# Designing an antibody Fv against a Streptomyces DUF7848 domain-containing protein

Target sequence: MIRHADWTVQPDHEPDAKPHTYAQECDLCGEGSTRSTDQEVGTLWILEHVRTNPSHHSYTQIVKRTFRTWMR

Starting Fv, with each chain numbered sequentially: VH: QVQLVESGGGVVQPGRSLRLSCASSGFTDEFGAMHWVRQPPGKGLEWVAFIKLFDGKKYYSDSVKGRFTISRDNSKNTVYLQMNSLRAEDTALYYCARRVLDLPTRSIMEYWGQGTLVTVSS VL: EIVLTQSPSSLSASVQDRVTITCRASQVIKKELAWFQQKPGKAPKLLIYAADRLASGVPSRFRGSGSGTDFTLTISSLQPEDFATYYCQQLGRRLMTFGGGTKVDIK

Backbone model:
Amino acid sequence: MIRHADWTVQPDHEPDAKPHTYAQECDLCGEGSTRSTDQEVGTLWILEHVRTNPSHHSYTQIVKRTFRTWMR
Amino acid sequence: QVQLVESGGGVVQPGRSLRLSCASSGFTDEFGAMHWVRQPPGKGLEWVAFIKLFDGKKYYSDSVKGRFTISRDNSKNTVYLQMNSLRAEDTALYYCARRVLDLPTRSIMEYWGQGTLVTVSS
Amino acid sequence: EIVLTQSPSSLSASVQDRVTITCRASQVIKKELAWFQQKPGKAPKLLIYAADRLASGVPSRFRGSGSGTDFTLTISSLQPEDFATYYCQQLGRRLMTFGGGTKVDIK
Repeated sequence: MIRHADWTVQPDHEPDAKPHTYAQECDLCGEGSTRSTDQEVGTLWILEHVRTNPSHHSYTQIVKRTFRTWMR
Repeated sequence: QVQLVESGGGVVQPGRSLRLSCASSGFTDEFGAMHWVRQPPGKGLEWVAFIKLFDGKKYYSDSVKGRFTISRDNSKNTVYLQMNSLRAEDTALYYCARRVLDLPTRSIMEYWGQGTLVTVSS
Repeated sequence: EIVLTQSPSSLSASVQDRVTITCRASQVIKKELAWFQQKPGKAPKLLIYAADRLASGVPSRFRGSGSGTDFTLTISSLQPEDFATYYCQQLGRRLMTFGGGTKVDIK
């Protein structure tokens, strides 16, 4: 009789998984890019934001990833 | 579509408190900043505070620091301004405002509410 | 803290006049300056950002210029809907300030 099972945790790459997404936030003012599966969206947003806000020199990328568990 | 609506203004005596609300709708971005800007009757604009919508970090003008608290309820898309120890010089129309960069057009969109009037008088 | 000094504080002008409003900053602020229009009983409306960039939907008769400490808003041909109060705004890292305003009245 099995009283517990071993589990694994890994990034969710199954066909029904939510995609990994990226966004950028300006650390100074809190404005940010739209969330996208394409990291270039955030990069282009930063370049345009800094052009109009040259004193806003610090940004944080915010990544959403999903994980899935499996019973061995 | 996009809308900001302030509420909670009124007439109060000096030393009392009020809480203002700024309800937002039609915004799809999880990032942004909400500002409070006030305008005393017949006078100019004065920035009050802002909050970063994602992490809740807060910044205040020196004129309100220690007396006012800005906060956010993410589940209601609402930003609050708790105003304590009110003084006559806090009498003003209080606006909330938000700026959004529209990346495809490379232009700034700025949204303001209609304002809510706070009157502090004996 | 950066202080913005607008001049004049008020002016009278006729339709089709060229109007010039100035905003002087107490410190160098490069191009982190905006201009707003406000009509009585209405919220402010953004006209110019980054000193010289026109906001969406704003008529091209509005022009911003300047850098450093001296900034100018120009209305090339004043229209009836342009009678309002105008504010400059400094946007810095986390601190923002407004100028005292310039009221543009009908002559």

All structures and outcomes here are computed predictions, with no measured affinities behind them.

## Heavy-chain aromatics and the light-chain edge

Round 1 combined heavy F31V and F54E. Phe31 had rested against target Ala23, Glu25, Gly32 and Ile62, and Phe54 against Glu25 and Ile62. Predicted binding was greatly diminished, and the starting design remained the template, the best design so far. No reliable complex emerged. Glu54 may have been repelled by target Glu25, which already had heavy Asp55 nearby.

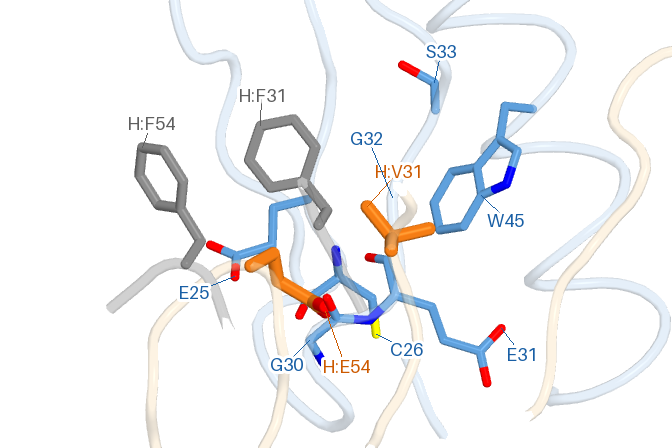
Heavy F31V and F54E laid onto the template's pose near target Glu25 and Gly32, with old side chains gray, new ones orange and target residues blue. These views use one predicted model apiece and draw its polar contacts as dashes; the text counts only contacts that most of the models share.

Round 2 paired light E32S and Y49D. Glu32 had lain along target Asn53, Pro54 and Ser55, hydrogen-bonding to the serine's side chain and backbone, while Tyr49 touched target Thr52. The model indicated a far weaker interface and could not place the binder with confidence. Both shorter side chains may have fallen short of their partners.

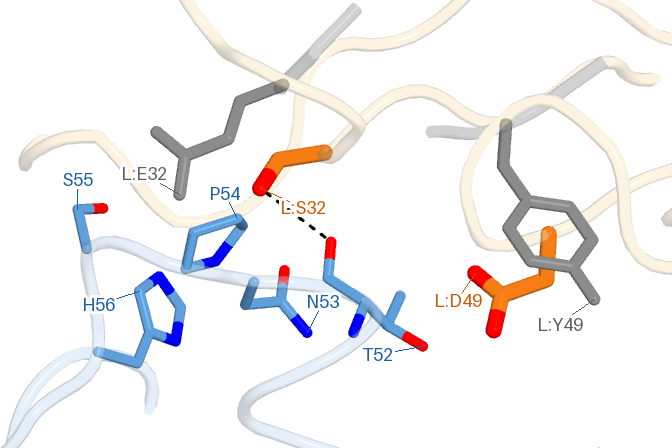
Light E32S and Y49D beside target Thr52 through His56.

Round 3 tried light E32Q and R53K. Glu32 supplied the bonds to target Ser55, and Arg53 formed a salt bridge with target Glu48, touched Thr52 and sat near the like-charged Arg51. The predicted outcome against the template was a large loss, with no dependable pose. Glutamine keeps glutamate's length but lacks its charge, so the carboxylate may have mattered, though R53K could also have been responsible.

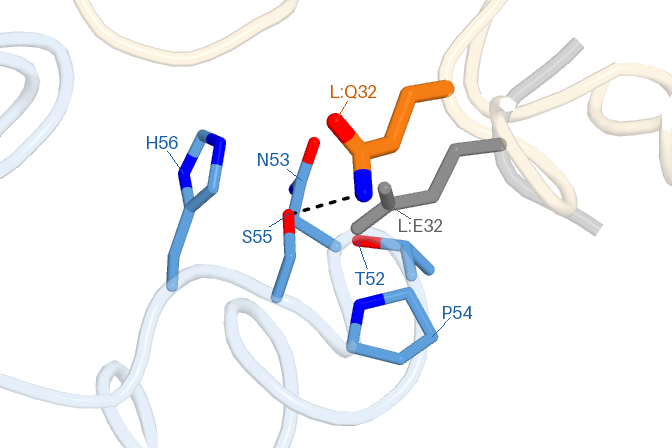
Light E32Q beside target Asn53, Pro54 and Ser55.

Round 4 changed the same two residues, the partners of target Ser55 and Glu48, with light E32F and R53K. This form was predicted to grip the target far less tightly, and its placement was uncertain. A phenyl ring cannot reproduce glutamate's hydrogen bonds, but R53K again confounded the comparison.

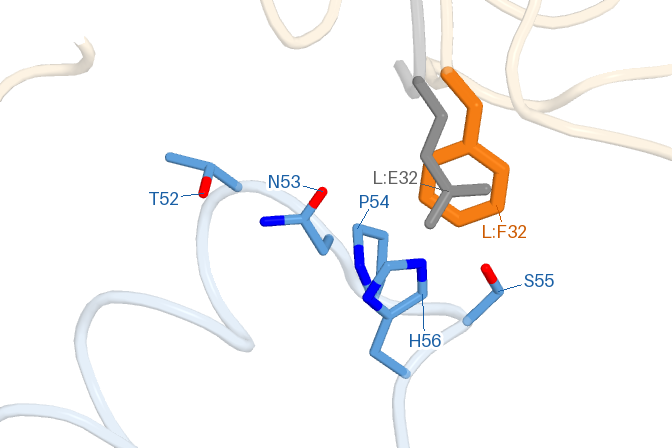
Light E32F laid onto the template's pose near target Asn53, Pro54 and Ser55.

## Contacts with the target's strands, helix and loops

Round 5 examined heavy F54Y and R106P. Phe54 touched target Glu25 and Ile62, and Arg106 lay against target Glu48 in a salt bridge, close to Arg51. Modelled binding was diminished. Tyr54 kept both contacts, whereas Pro106 made no lasting ones, and heavy Leu101 lost its hold on target Trp45, Glu48 and His49. Proline restricts the backbone and may have pulled CDR-H3 away from the helix.

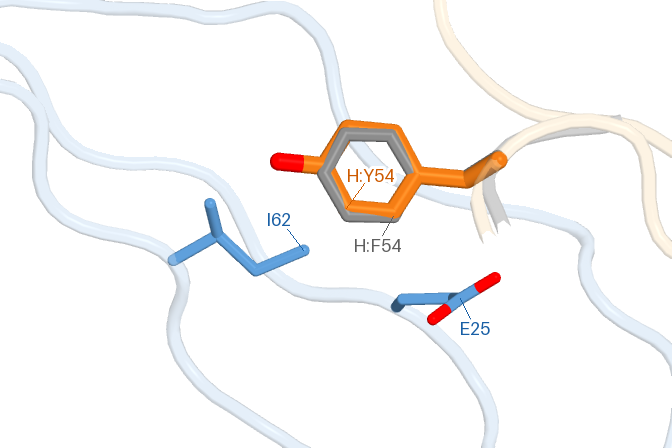
Heavy F54Y beside target Glu25 and Ile62.

Round 6 introduced heavy A33Y and light E32Y. Ala33 had only grazed target Cys29 and Gly30, while Glu32 bonded to target Ser55. According to the model, the pair severely weakened the interface, leaving no trustworthy pose. Either ring could have crowded the target. All four replacements of light Glu32 had now fared badly, though always alongside another mutation.

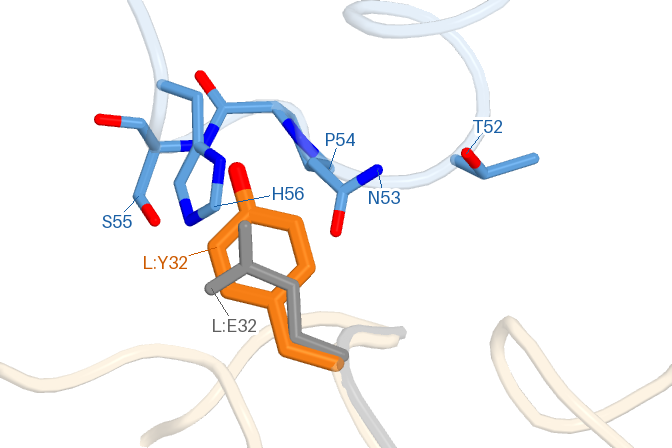
Light E32Y laid onto the template's pose beside target Thr52 through His56.

Round 7 combined heavy F31W and F54Y, at the two rings flanking target Glu25 and Ile62. The computed result was a large loss, without a well-defined complex. Since Tyr54 had kept its contacts in round 5, the bulkier tryptophan was the likelier cause.

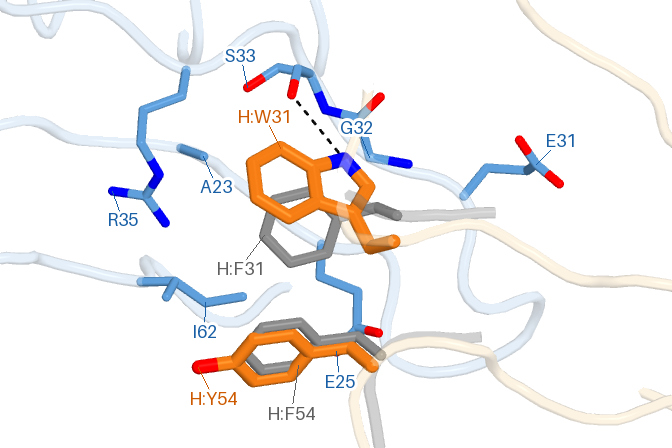
Heavy F31W and F54Y near target Ala23, Glu25, Gly32 and Ile62.

Round 8 paired heavy F31L with light A50H. Phe31 covered target Ala23, Glu25, Gly32 and Ile62, and Ala50 sat against target Thr52. This form was expected to hold the target much less tightly, and no convincing arrangement was found. Histidine may have been too large for alanine's place, but leucine's share could not be separated out.

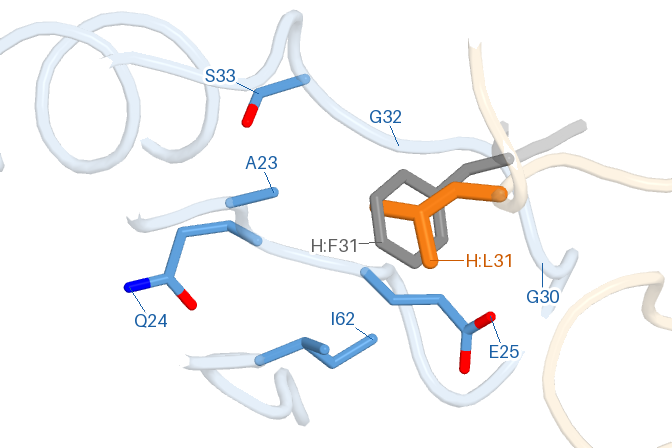
Heavy F31L near target Ala23, Glu25, Gly32 and Ile62.

Round 9 examined heavy G32Q and L101Y. Gly32 made a backbone-to-backbone hydrogen bond with target Gly30, and Leu101 nestled against target Trp45, Glu48 and His49. Predicted binding fell sharply, and the pose was unresolved. Such a close backbone approach may leave little room for glutamine, and tyrosine may also have fitted the helix poorly.

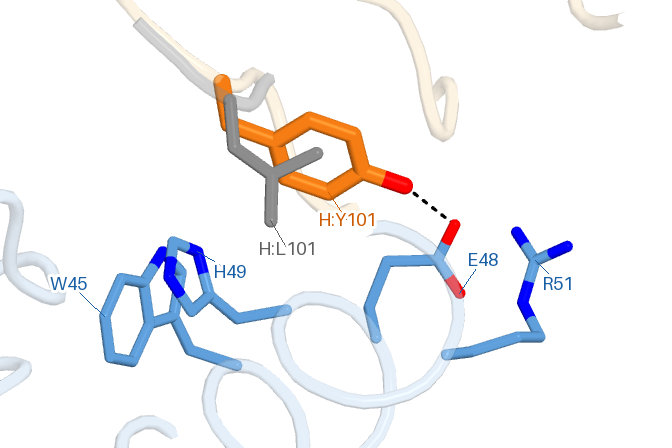
Heavy L101Y beside target Trp45, Glu48, His49 and Arg51.

## CDR-H3 and the rim of the interface

Round 10 tried heavy L103I and light K31I. Leu103 touched target Leu44, Trp45 and Glu48, whereas Lys31 had no consistent partner. The model indicated a stronger interface, and this variant became the template. Ile103 retained Trp45 and Glu48, and Ile31 now met target Pro54. The added nonpolar contact with the proline ring was a plausible reason, although neither mutation was tested alone.

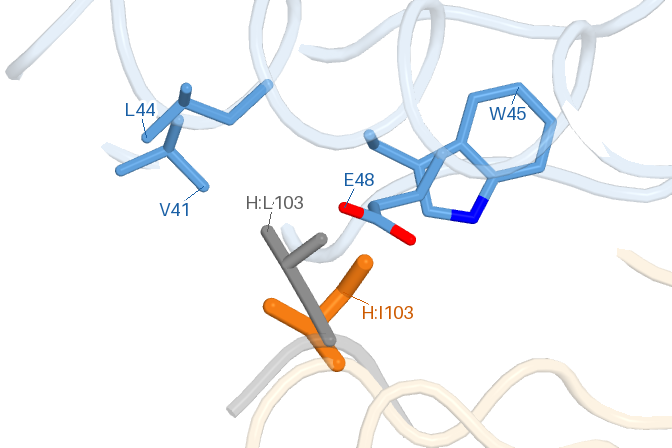
Heavy L103I beside target Val41, Leu44, Trp45 and Glu48.

Round 11 combined heavy D29S and light G92A. Asp29 had only brushed target Thr34, as Gly92 had target Ser55. The predicted outcome was a gain, and both mutations joined the template. Ser29 hydrogen-bonded to the backbone of target Ser33 and settled against Thr34, while Ala92 lightly touched target Leu28, Ser55 and His56. These small side chains may have fitted the loops better, offsetting the loss of two links, from heavy Glu30 to target Lys64 and from light Lys30 to the target Pro54 backbone.

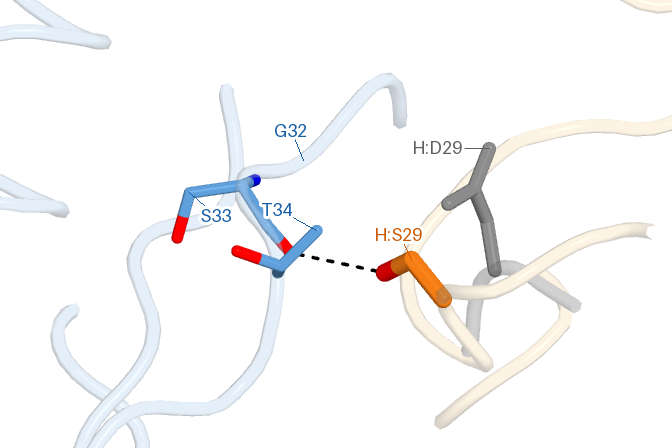
Heavy D29S beside target Gly32, Ser33 and Thr34.

Round 12 made heavy S29G and R99L. Ser29 engaged target Ser33 and Thr34, and Arg99 lay against target Glu31, forming a salt bridge in this template. The variant was predicted to grip less tightly and was set aside. Gly29 had no persistent contact, Leu99 merely skimmed Glu31, and heavy Leu101 lost target Glu48. Removing a hydrogen bond and a charge pair together probably explained the decline.

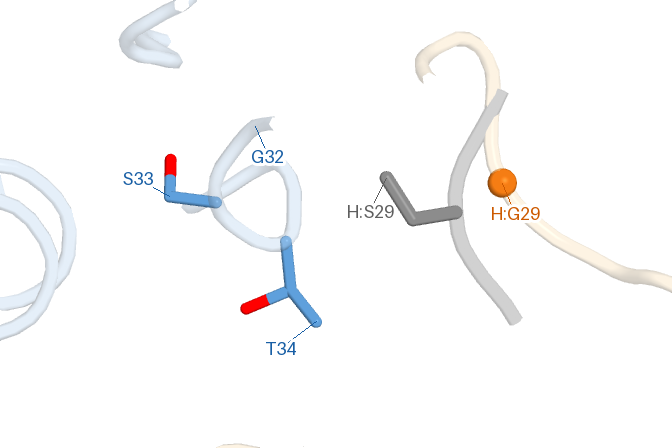
Heavy S29G near target Gly32, Ser33 and Thr34.

Round 13 examined light K30R and A92R. Lys30 rested on target Pro54, and Ala92 made glancing contact with target Leu28, Ser55 and His56. Computed binding was greatly diminished. Arg30 kept Pro54, and residue 92 even gained closer contact and a backbone hydrogen bond with Ser55. The contacts did not explain this loss.

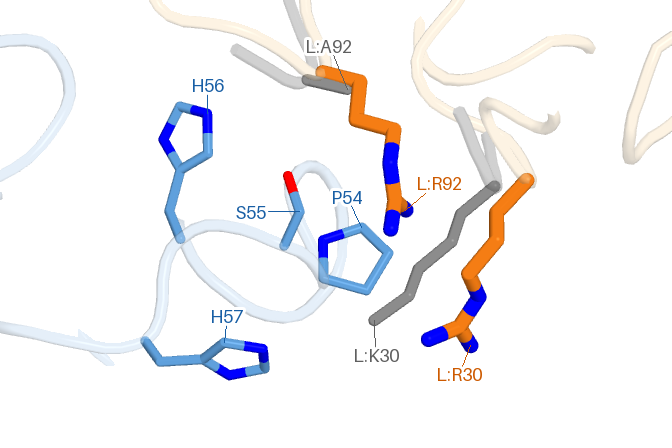
Light A92R and K30R beside target Pro54, Ser55, His56 and His57.

## The first and third loops of both chains

Round 14 paired heavy F31V with light L91S. Phe31 now touched target Ala23, Gly32, Arg35 and Ile62, and the backbone of Leu91 hydrogen-bonded to target His56. The modelled interface was strengthened, and the pair was carried into the template. Val31 contacted target Glu25 and Gly32, Ser91 preserved the backbone bond, and heavy Ser29 lost target Thr34. The contacts offered no clear reason for the gain. Valine was evidently acceptable here, which cast more suspicion on F54E in round 1, although the template had since changed.

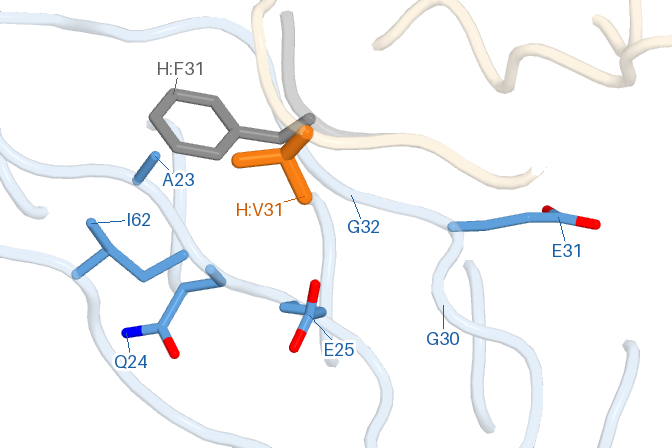
Heavy F31V near target Ala23, Glu25, Gly32 and Ile62.

Round 15 tried heavy E30D and light K30L. Glu30 formed a salt bridge with target Arg35, and Lys30 lay on target Pro54, once more bonding to its backbone. The predicted outcome was about even, so the template stayed. Asp30 kept the bridge, and Leu30 kept the proline contact without the bond. In the heavy chain, Val31 gained target Ile62, Ser29 lost its bond to target Ser33, and the backbone bond to target Gly30 shifted from Gly32 to Ala33. These exchanges apparently balanced out.

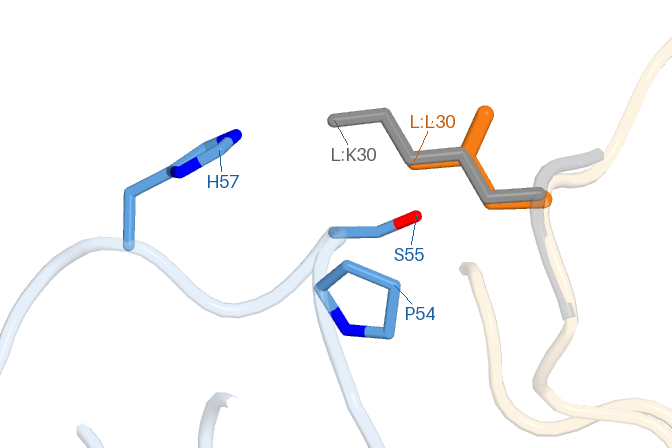
Light K30L beside target Pro54, Ser55 and His57.

## Side chains facing the target's loops and helix

Round 16 combined heavy E30I and F50G. Glu30 paired with target Arg35, and Phe50 leaned on target Cys29. This form was predicted to grip far less tightly. Ile30 scarcely reached Arg35, and Gly50 had no stable contact. Given round 15, an acid of either length seemed suitable at heavy position 30, but deleting the ring could equally have driven this loss.

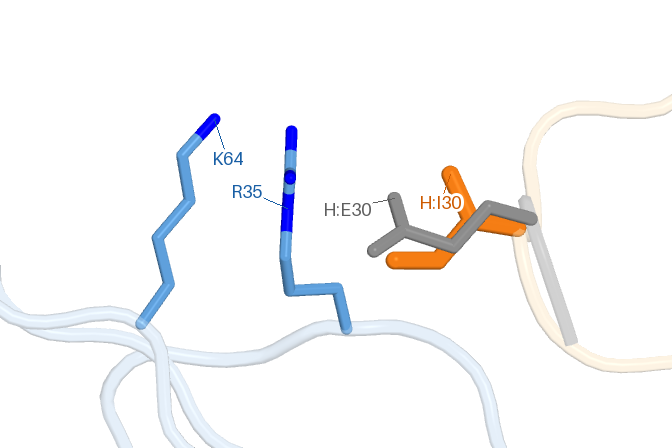
Heavy E30I near target Arg35 and Lys64.

Round 17 examined heavy K52E and light S91Q. Lys52 hydrogen-bonded to the backbone of target Asp27 and touched Gly30, while the Ser91 backbone bonded to target His56. Expected binding was greatly reduced, and the binder could not be reliably positioned. Glutamate would lose lysine's hydrogen-bond donor and bring negative charge toward target Glu25 and Asp27. Glutamine's contribution remained unknown.

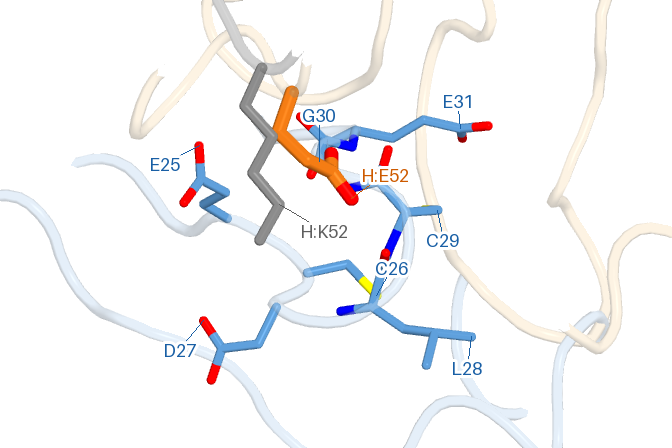
Heavy K52E laid onto the template's pose beside target Glu25 through Glu31.

Round 18 paired heavy L101Y with light R94P. Leu101 touched target Trp45, Glu48 and His49, and Arg94 lay against target Leu28, bonding to the backbones of Asp27 and Leu28. The model indicated a much weaker interface. Tyr101 lost His49, Pro94 kept only the nonpolar contact with Leu28, and heavy Arg106 lost target Glu48. A new salt bridge from heavy Lys52 to target Glu25 did not compensate. The missing backbone bonds and a poorer fit to the helix probably both contributed.

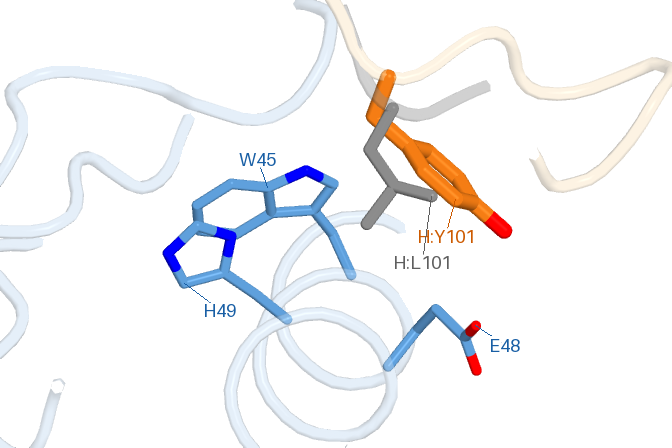
Heavy L101Y beside target Trp45, Glu48 and His49.

## What the predictions favor against this target

The best design came from round 14 and carried heavy D29S, F31V and L103I with light K31I, L91S and G92A. It was predicted to bind far better than the starting Fv, with a confidently modelled interface.

Its sequence: VH: QVQLVESGGGVVQPGRSLRLSCASSGFTSEVGAMHWVRQPPGKGLEWVAFIKLFDGKKYYSDSVKGRFTISRDNSKNTVYLQMNSLRAEDTALYYCARRVLDIPTRSIMEYWGQGTLVTVSS VL: EIVLTQSPSSLSASVQDRVTITCRASQVIKIELAWFQQKPGKAPKLLIYAADRLASGVPSRFRGSGSGTDFTLTISSLQPEDFATYYCQQSARRLMTFGGGTKVDIK

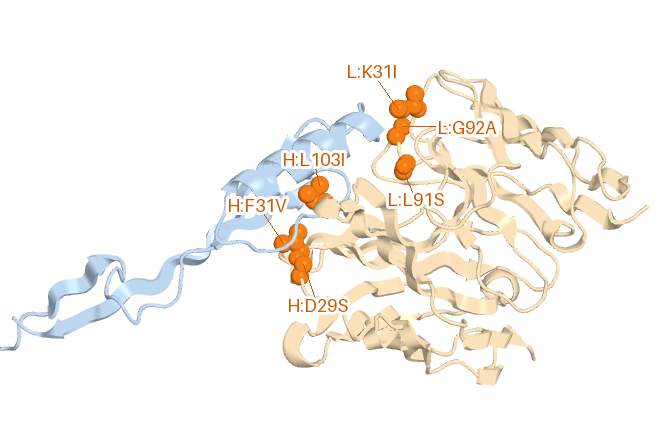
The whole final complex, with the target pale blue, the binder pale orange and side chains that differ from the start as orange spheres.

Because mutations always came in pairs, preferences at single positions remained inferences. Along the target loop from Asp27 to Arg35, the predictions favored hydrogen-bond donors at heavy Lys52 and light Arg94, an aromatic at heavy Phe50, and a positive charge at heavy Arg99, facing target Glu31. In heavy CDR-H1, they favored serine at 29, an acid at 30 for target Arg35, a compact valine at 31 and glycine at 32. An uncharged ring at heavy 54 suited target Ile62.

On the target helix, they favored aliphatic heavy Leu101 and Ile103 around Trp45, with heavy Arg106 against Glu48. From target Thr52 to His56, they favored light Glu32 for its bonds to Ser55, nonpolar light Ile31 against Pro54, and small residues at light 50, 91 and 92.

The predictions argued against new acids at heavy 52 and 54, near target Glu25, and against proline in place of heavy Arg106 or light Arg94. They also disfavored replacing light Glu32 and adding bulk at heavy 31 to 33, heavy 101, light 50 or light 92.